The surface that this nanobody covers on its target, a DUF4258 domain-containing protein from the Parcubacteria group, takes in the face of a helix, several strands and an arginine-bearing loop. It mixes nonpolar and aromatic patches with basic side chains.

Target sequence: MTIVFTKHARAKFAVLRRHGIRVTEEMVIRAVERPEAVDHARAPLRIAQTTLDAAHVLRVIYRTAGRRRIIITFYPGRITQYGNRTTA

Starting nanobody: QVQLQESGGGLVQAGGSLRLSCAASGSIGSLGLDGWYRQAPGKQREFVAISDGGEKDYAGSVKGRFTISRDNAKNTVYLQMNSLEPEDTAVYYCNVIVGYDEYWGQGTQVTVSA

A model of the two together, with the target as the first chain:
Amino acid sequence: MTIVFTKHARAKFAVLRRHGIRVTEEMVIRAVERPEAVDHARAPLRIAQTTLDAAHVLRVIYRTAGRRRIIITFYPGRITQYGNRTTA
Amino acid sequence: QVQLQESGGGLVQAGGSLRLSCAASGSIGSLGLDGWYRQAPGKQREFVAISDGGEKDYAGSVKGRFTISRDNAKNTVYLQMNSLEPEDTAVYYCNVIVGYDEYWGQGTQVTVSA
């Protein structure tokens, strides 16, 4: 499986950083490859989730196209909203 | 706290158009992620459209017919639906992520008659 970023997804790192939210490309790739949870409720899109810090998770929206996982966007979320999901 | 109110649903003949609106009670900001999802009776909710301000993505079944957009001055997200088909019949839900918080509307019914 190859992970591919859209041009806009790559630009989102700087947008989040300007708002004090540090997300690196490595964190996004790791979230998709080794997620703590996957939300499937928005099929065929998948949302991979990993812990970001003590109060927040990283959520990565992607789709699968053949052997590729295409990162559409990513955003932080509150553990109080998402942190108890074991499956989606 | 942001509340989302959907409108613009209804009954339309195949080939017709509708525009759904999703008005937010407060600012939906520059970090927003907008989405539209739909659920037909007896089916799982499915993805229709998302946008994060520049990049838009659509379900294959609606691509070319539906357009997601936003008016920041009105704090409103839209779904323009053209060339409607009976298979588009569903309850349509607006979804907005603002900062760290995710919000959902209550849904609006779209019914497309043959």

Residues are numbered sequentially along each chain, without an antibody numbering scheme. The structures and binding outcomes are all computed, with no affinity measurements behind them. Each variant is compared with the parent, the best design up to that point, and mutations are always in the binder.

The first variant combines D52→N and G54→A in CDR2. D52 rests against target H8 and hydrogen-bonds to H8 and T73, while G54 only grazes H8. The pair is predicted to diminish binding and is dropped. N52 stays against H8 without the hydrogen bonds, and A54 finds no steady partner. The carboxylate may be the better acceptor here, although the alanine could share the blame.

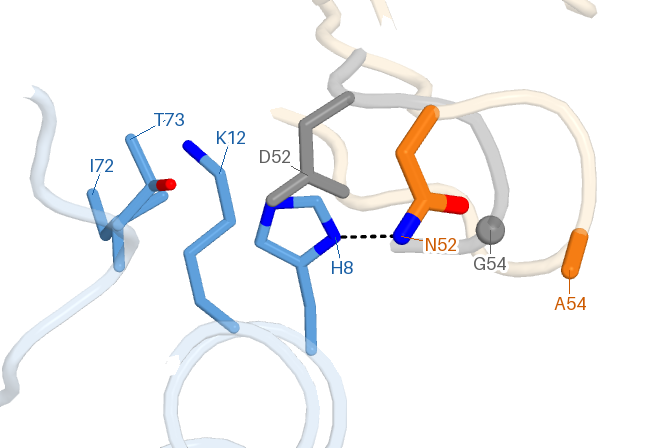
D52→N and G54→A near target H8, K12 and T73, with old side chains in gray, new ones in orange and target residues in blue. These views use one predicted model apiece and draw its polar contacts as dashes; only those that persist from model to model count as bonds in the text.

E55→Y replaces a CDR2 glutamate that lies against target H8. This mutation is predicted to boost binding, and the variant becomes the parent. Y55 touches both H8 and I72 of the target, while binder D57 loses contact with I72. A ring probably suits this histidine and its nonpolar neighbor better than a flexible acid does.

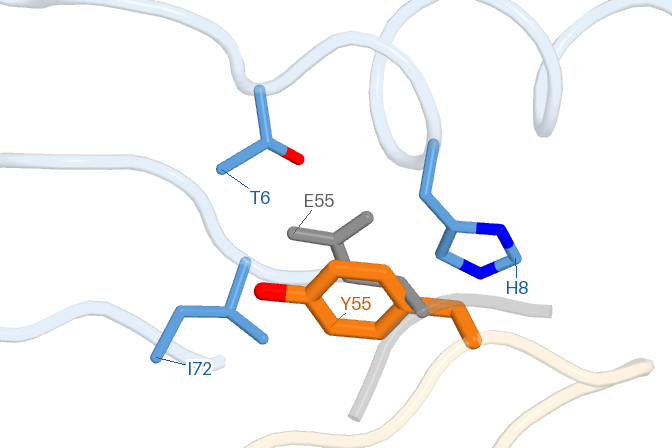
E55→Y beside target T6, H8 and I72.

In CDR3, G99→A accompanies Y100→N. G99 brushes target P76, and Y100 packs among I21, H56, P76 and R78. Predicted binding falls sharply, so neither is kept. A99 makes only glancing contacts, N100 hardly reaches P76, and binder F47 loses its backbone hydrogen bond to target A43. Leaving the tyrosine's site unfilled is a likely cost, though a lost glycine could also constrain the loop.

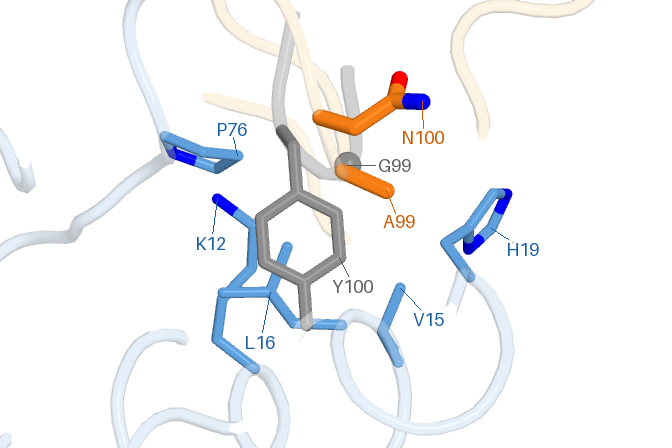
G99→A and Y100→N near target L16, H19 and P76, with the old binder laid onto the new pose.

E102→Q removes a CDR3 charge. The glutamate forms a salt bridge with target R42, a backbone hydrogen bond to Q81, and both a hydrogen bond and packing with Y82. The change is predicted to diminish binding and is set aside. Q102 retains the Q81 bond and the packing but loses the salt bridge and the bond to Y82, and binder W104 leaves R42. Since the side chains are similar in size, the charge appears to matter.

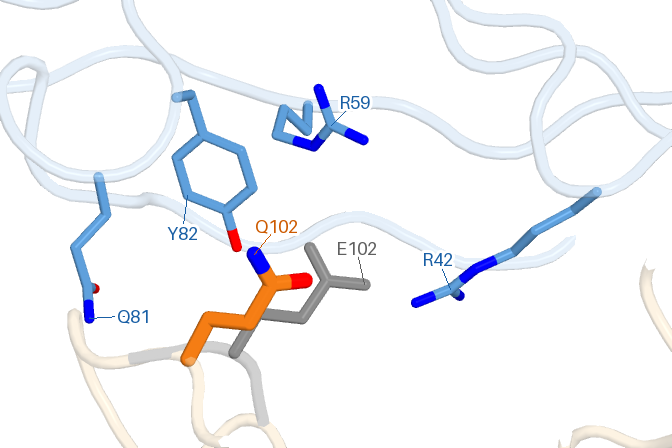
E102→Q with target R42, Q81 and Y82.

D52→T alters an aspartate that, in the current parent, pairs with target K12 as well as bonding to H8 and T73. Modelled binding weakens, and D52 stays. Threonine merely packs against T73, suggesting that a short, neutral hydroxyl cannot replace the acid's network of polar contacts.

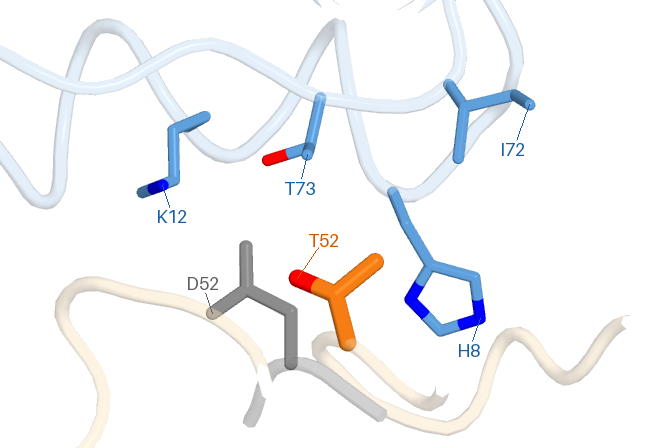
D52→T among target H8, K12 and T73.

L33→A shortens a CDR1 leucine that sits on target T73 and Y75. Predicted binding is essentially unchanged, and the parent is retained. A33 only skims I61 and T73, but hydrogen bonds appear from the backbone of binder L31 to target K12 and from binder N95 to target R42. These may offset the lost packing, or the leucine may contribute little.

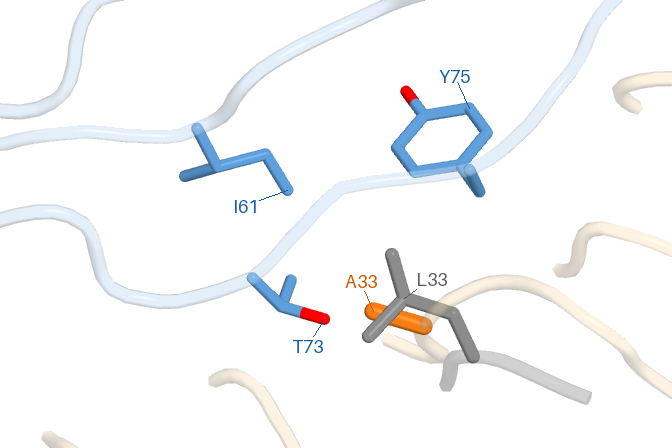
L33→A facing target I61, T73 and Y75.

D52→K reverses the charge of the residue that engages target H8, K12 and T73. The variant is predicted to diminish binding greatly and is discarded. K52 lies against K12, putting like charges together, and the aspartate's hydrogen bonds are gone. Binder L31, L33 and D101 also lose packing. Repulsion plausibly explains why lysine fares worse than the neutral replacements.

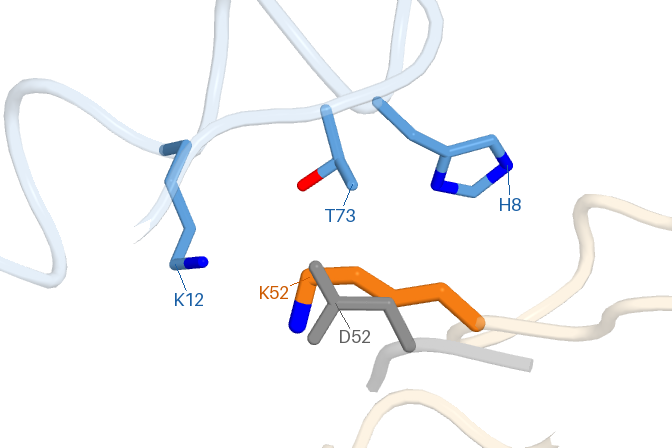
D52→K with target H8, K12 and T73.

The next variant joins L31→M in CDR1 with E102→F. L31 contacts target L16 and H19, while E102 engages R42, Q81 and Y82. Together they lower predicted binding, and both are dropped. M31 extends its contacts to I21. F102 packs against Q81 and Y82 but gives up the salt bridge and the Y82 hydrogen bond, and binder F47 loses contact with target A43 and P44. The result is consistent with a need for an acid at 102, though the mutations are not separated.

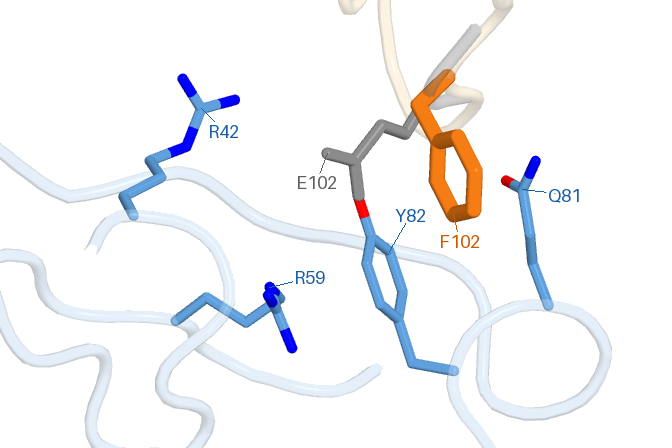
E102→F beside target R42, Q81 and Y82.

L31→N is paired with N95→Q in CDR3. The leucine lies on target L16 and H19, and N95 has only marginal contact with R42 in this parent. Binding is predicted to diminish, leaving the parent in place. N31 just brushes V15 and H19, while Q95 remains marginal. The likelier cause is a small polar residue failing to cover a largely nonpolar helix face.

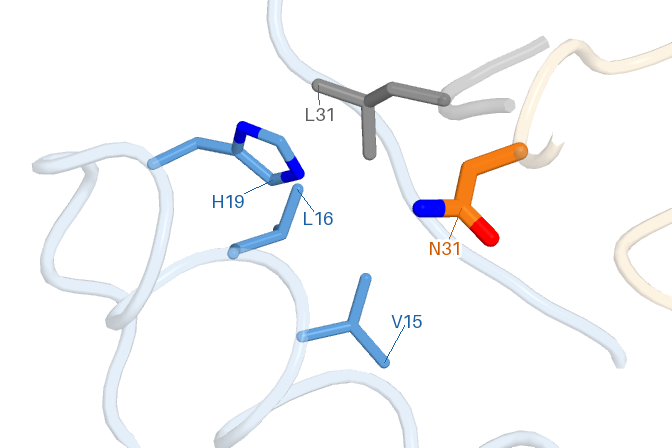
L31→N near target V15, L16 and H19.

L33→I and Y55→H change residues that pack, respectively, against target T73 and Y75 and against H8 and I72. The combination is predicted to boost binding, and both mutations pass into the parent. I33 keeps only Y75, and H55 only H8. These reduced contacts do not explain the gain, and neither mutation can be credited alone.

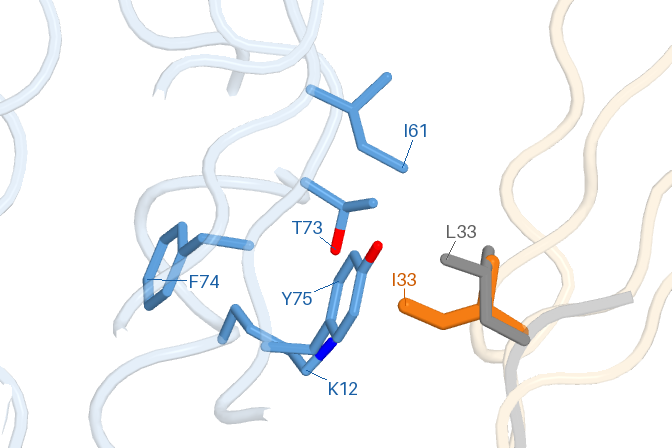
L33→I near target I61, T73 and Y75.

Y100→T places a small residue where the tyrosine meets target I21, H56, P76 and R78. The prediction shows no appreciable change in binding, and Y100 remains. Threonine loses I21 but packs against H56, P76 and G77, and it hydrogen-bonds to R78 through both backbone and side chain. These bonds may compensate for the missing ring, which N100 in the earlier variant had nothing to replace.

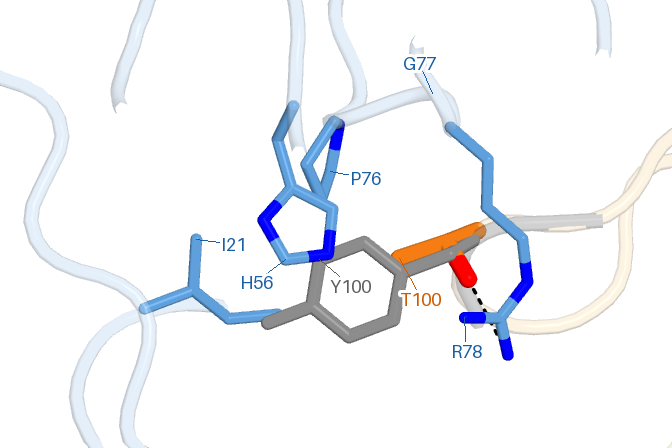
Y100→T with target H56, P76, G77 and R78.

S30→Y in CDR1 comes with D57→E in CDR2. S30 has no steady target contact, and D57 forms a salt bridge with target R63. Predicted binding rises, making this variant the parent. Y30 reaches H19, while E57 keeps the salt bridge and also packs against I72. Framework R45 of the binder gains a hydrogen bond to the backbone of target A41. The added ring and the longer acid may each extend the interface, but their shares are unknown.

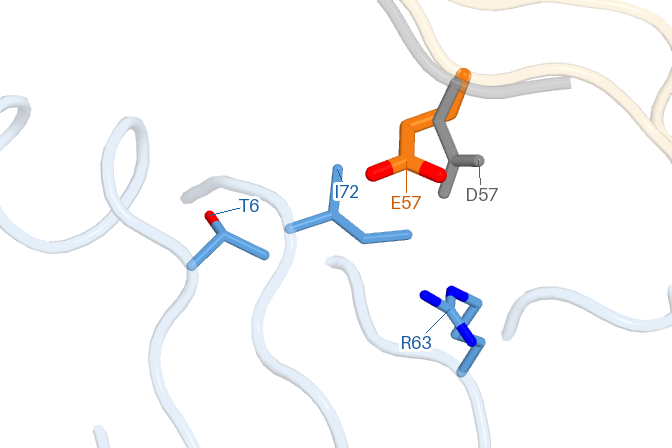
D57→E beside target R63 and I72.

I97→M and Y100→F both fall in CDR3, where I97 rests on target Y75 and Y100 contacts I21, H56, P76 and R78. They are predicted to diminish binding and are not adopted. M97 still touches Y75, and F100 keeps the tyrosine's partners while adding G77 and a backbone bond to R78. Farther away, binder Y30 leaves target H19 and binder E57 loses its salt bridge with R63. These distant losses may outweigh the local gains.

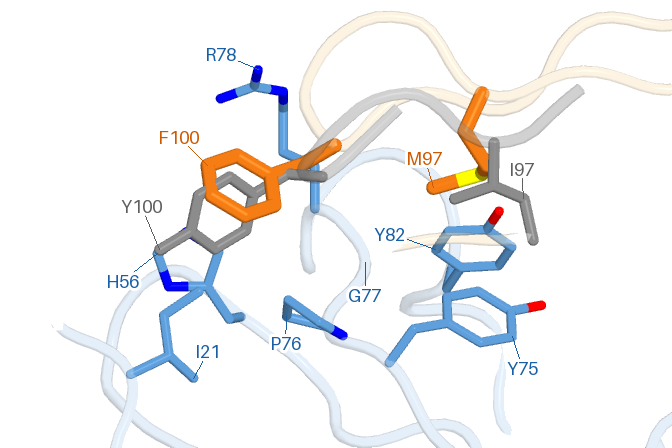
I97→M and Y100→F with target I21, H56, Y75, P76 and R78.

L31→A and G99→R replace the leucine on target L16 and H19 and the glycine that grazes P76. Computed binding declines, so the parent stands. A31 has no steady contact, and R99 scarcely touches H19 and P76. Lost packing on the helix is a plausible cause, as with N31, although an extra positive charge may also suit this basic surface poorly.

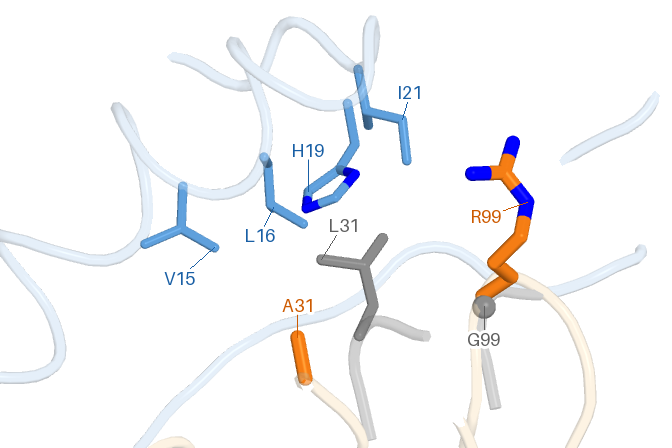
L31→A and G99→R near target V15, L16, H19 and I21.

Y100→W enlarges the ring that sits among target I21, H56, P76 and R78. A large drop in binding is predicted, and the tyrosine is kept. W100 touches the same residues, but binder Y30 loses target H19, L31 trades L16 for V15, and R45 loses its bond to target A41. The bulkier indole may be accommodated only by shifting other parts of the interface.

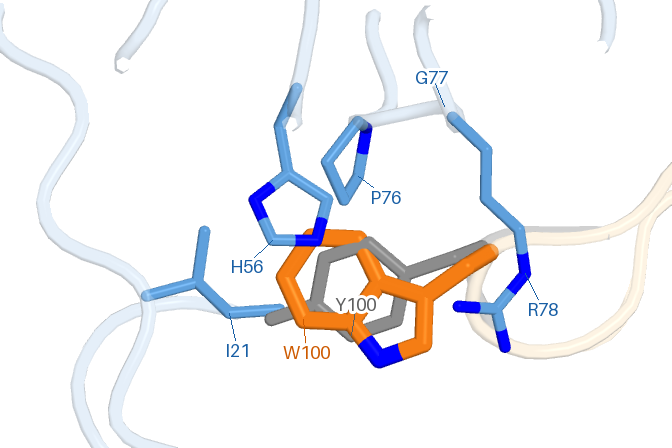
Y100→W among target I21, H56, P76 and R78.

E57→R is combined with I97→L. E57 pairs with target R63 and packs against I72, while I97 lies on Y75. This variant is predicted to diminish binding severely and is rejected. R57 and L97 preserve the packing, but R57 now places a positive charge beside R63. Exchanging a salt bridge for repulsion is the more probable cause, though the leucine is not tested alone.

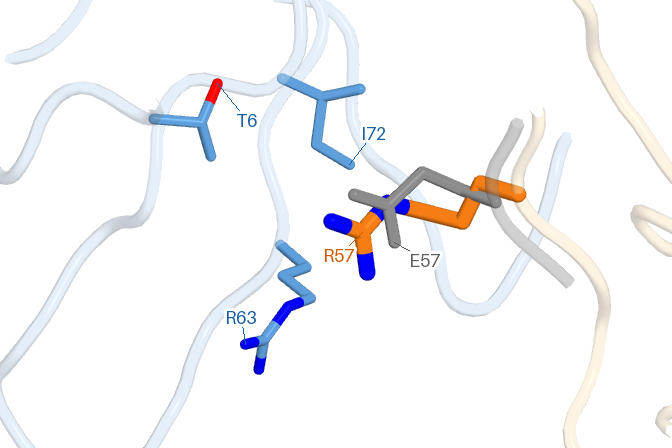
E57→R with target R63 and I72.

The best design overall carries S30→Y, L33→I, E55→H (by way of tyrosine) and D57→E. It is predicted to bind far better than the starting nanobody, and its interface is modelled with confidence.

Final nanobody: QVQLQESGGGLVQAGGSLRLSCAASGSIGYLGIDGWYRQAPGKQREFVAISDGGHKEYAGSVKGRFTISRDNAKNTVYLQMNSLEPEDTAVYYCNVIVGYDEYWGQGTQVTVSA

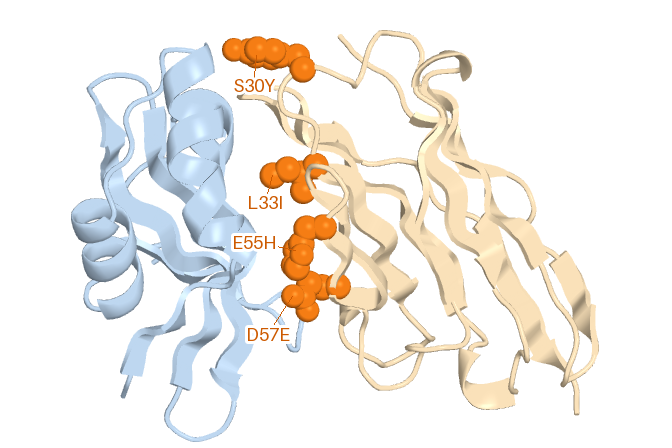
The final complex, with the target in pale blue, the binder in pale orange and side chains that differ from the start as orange spheres.

For this target, the predictions favor acids facing its basic residues: binder D52 at target K12, H8 and T73, E57 at R63, and E102 at R42 and Y82. Binder D101 also pairs with target R78, but is never varied. Nonpolar and ring contacts complete the interface, with binder L31 and Y30 on the helix at L16 and H19, a ring at 55 against H8, and I33 and I97 on Y75. The framework residues Y37, F47 and W104 cover the target's R42 loop throughout most of the series and are likewise untested.

Binder position 33 tolerates a smaller side chain, and position 100 accepts tyrosine or a hydrogen-bonding threonine. The predictions argue most strongly against tryptophan at 100 and positive charge at 52 and, less directly, at 57. They also disfavor neutral residues at 52 and 102 and, on evidence from paired mutations, asparagine at 100 and small or polar residues at 31.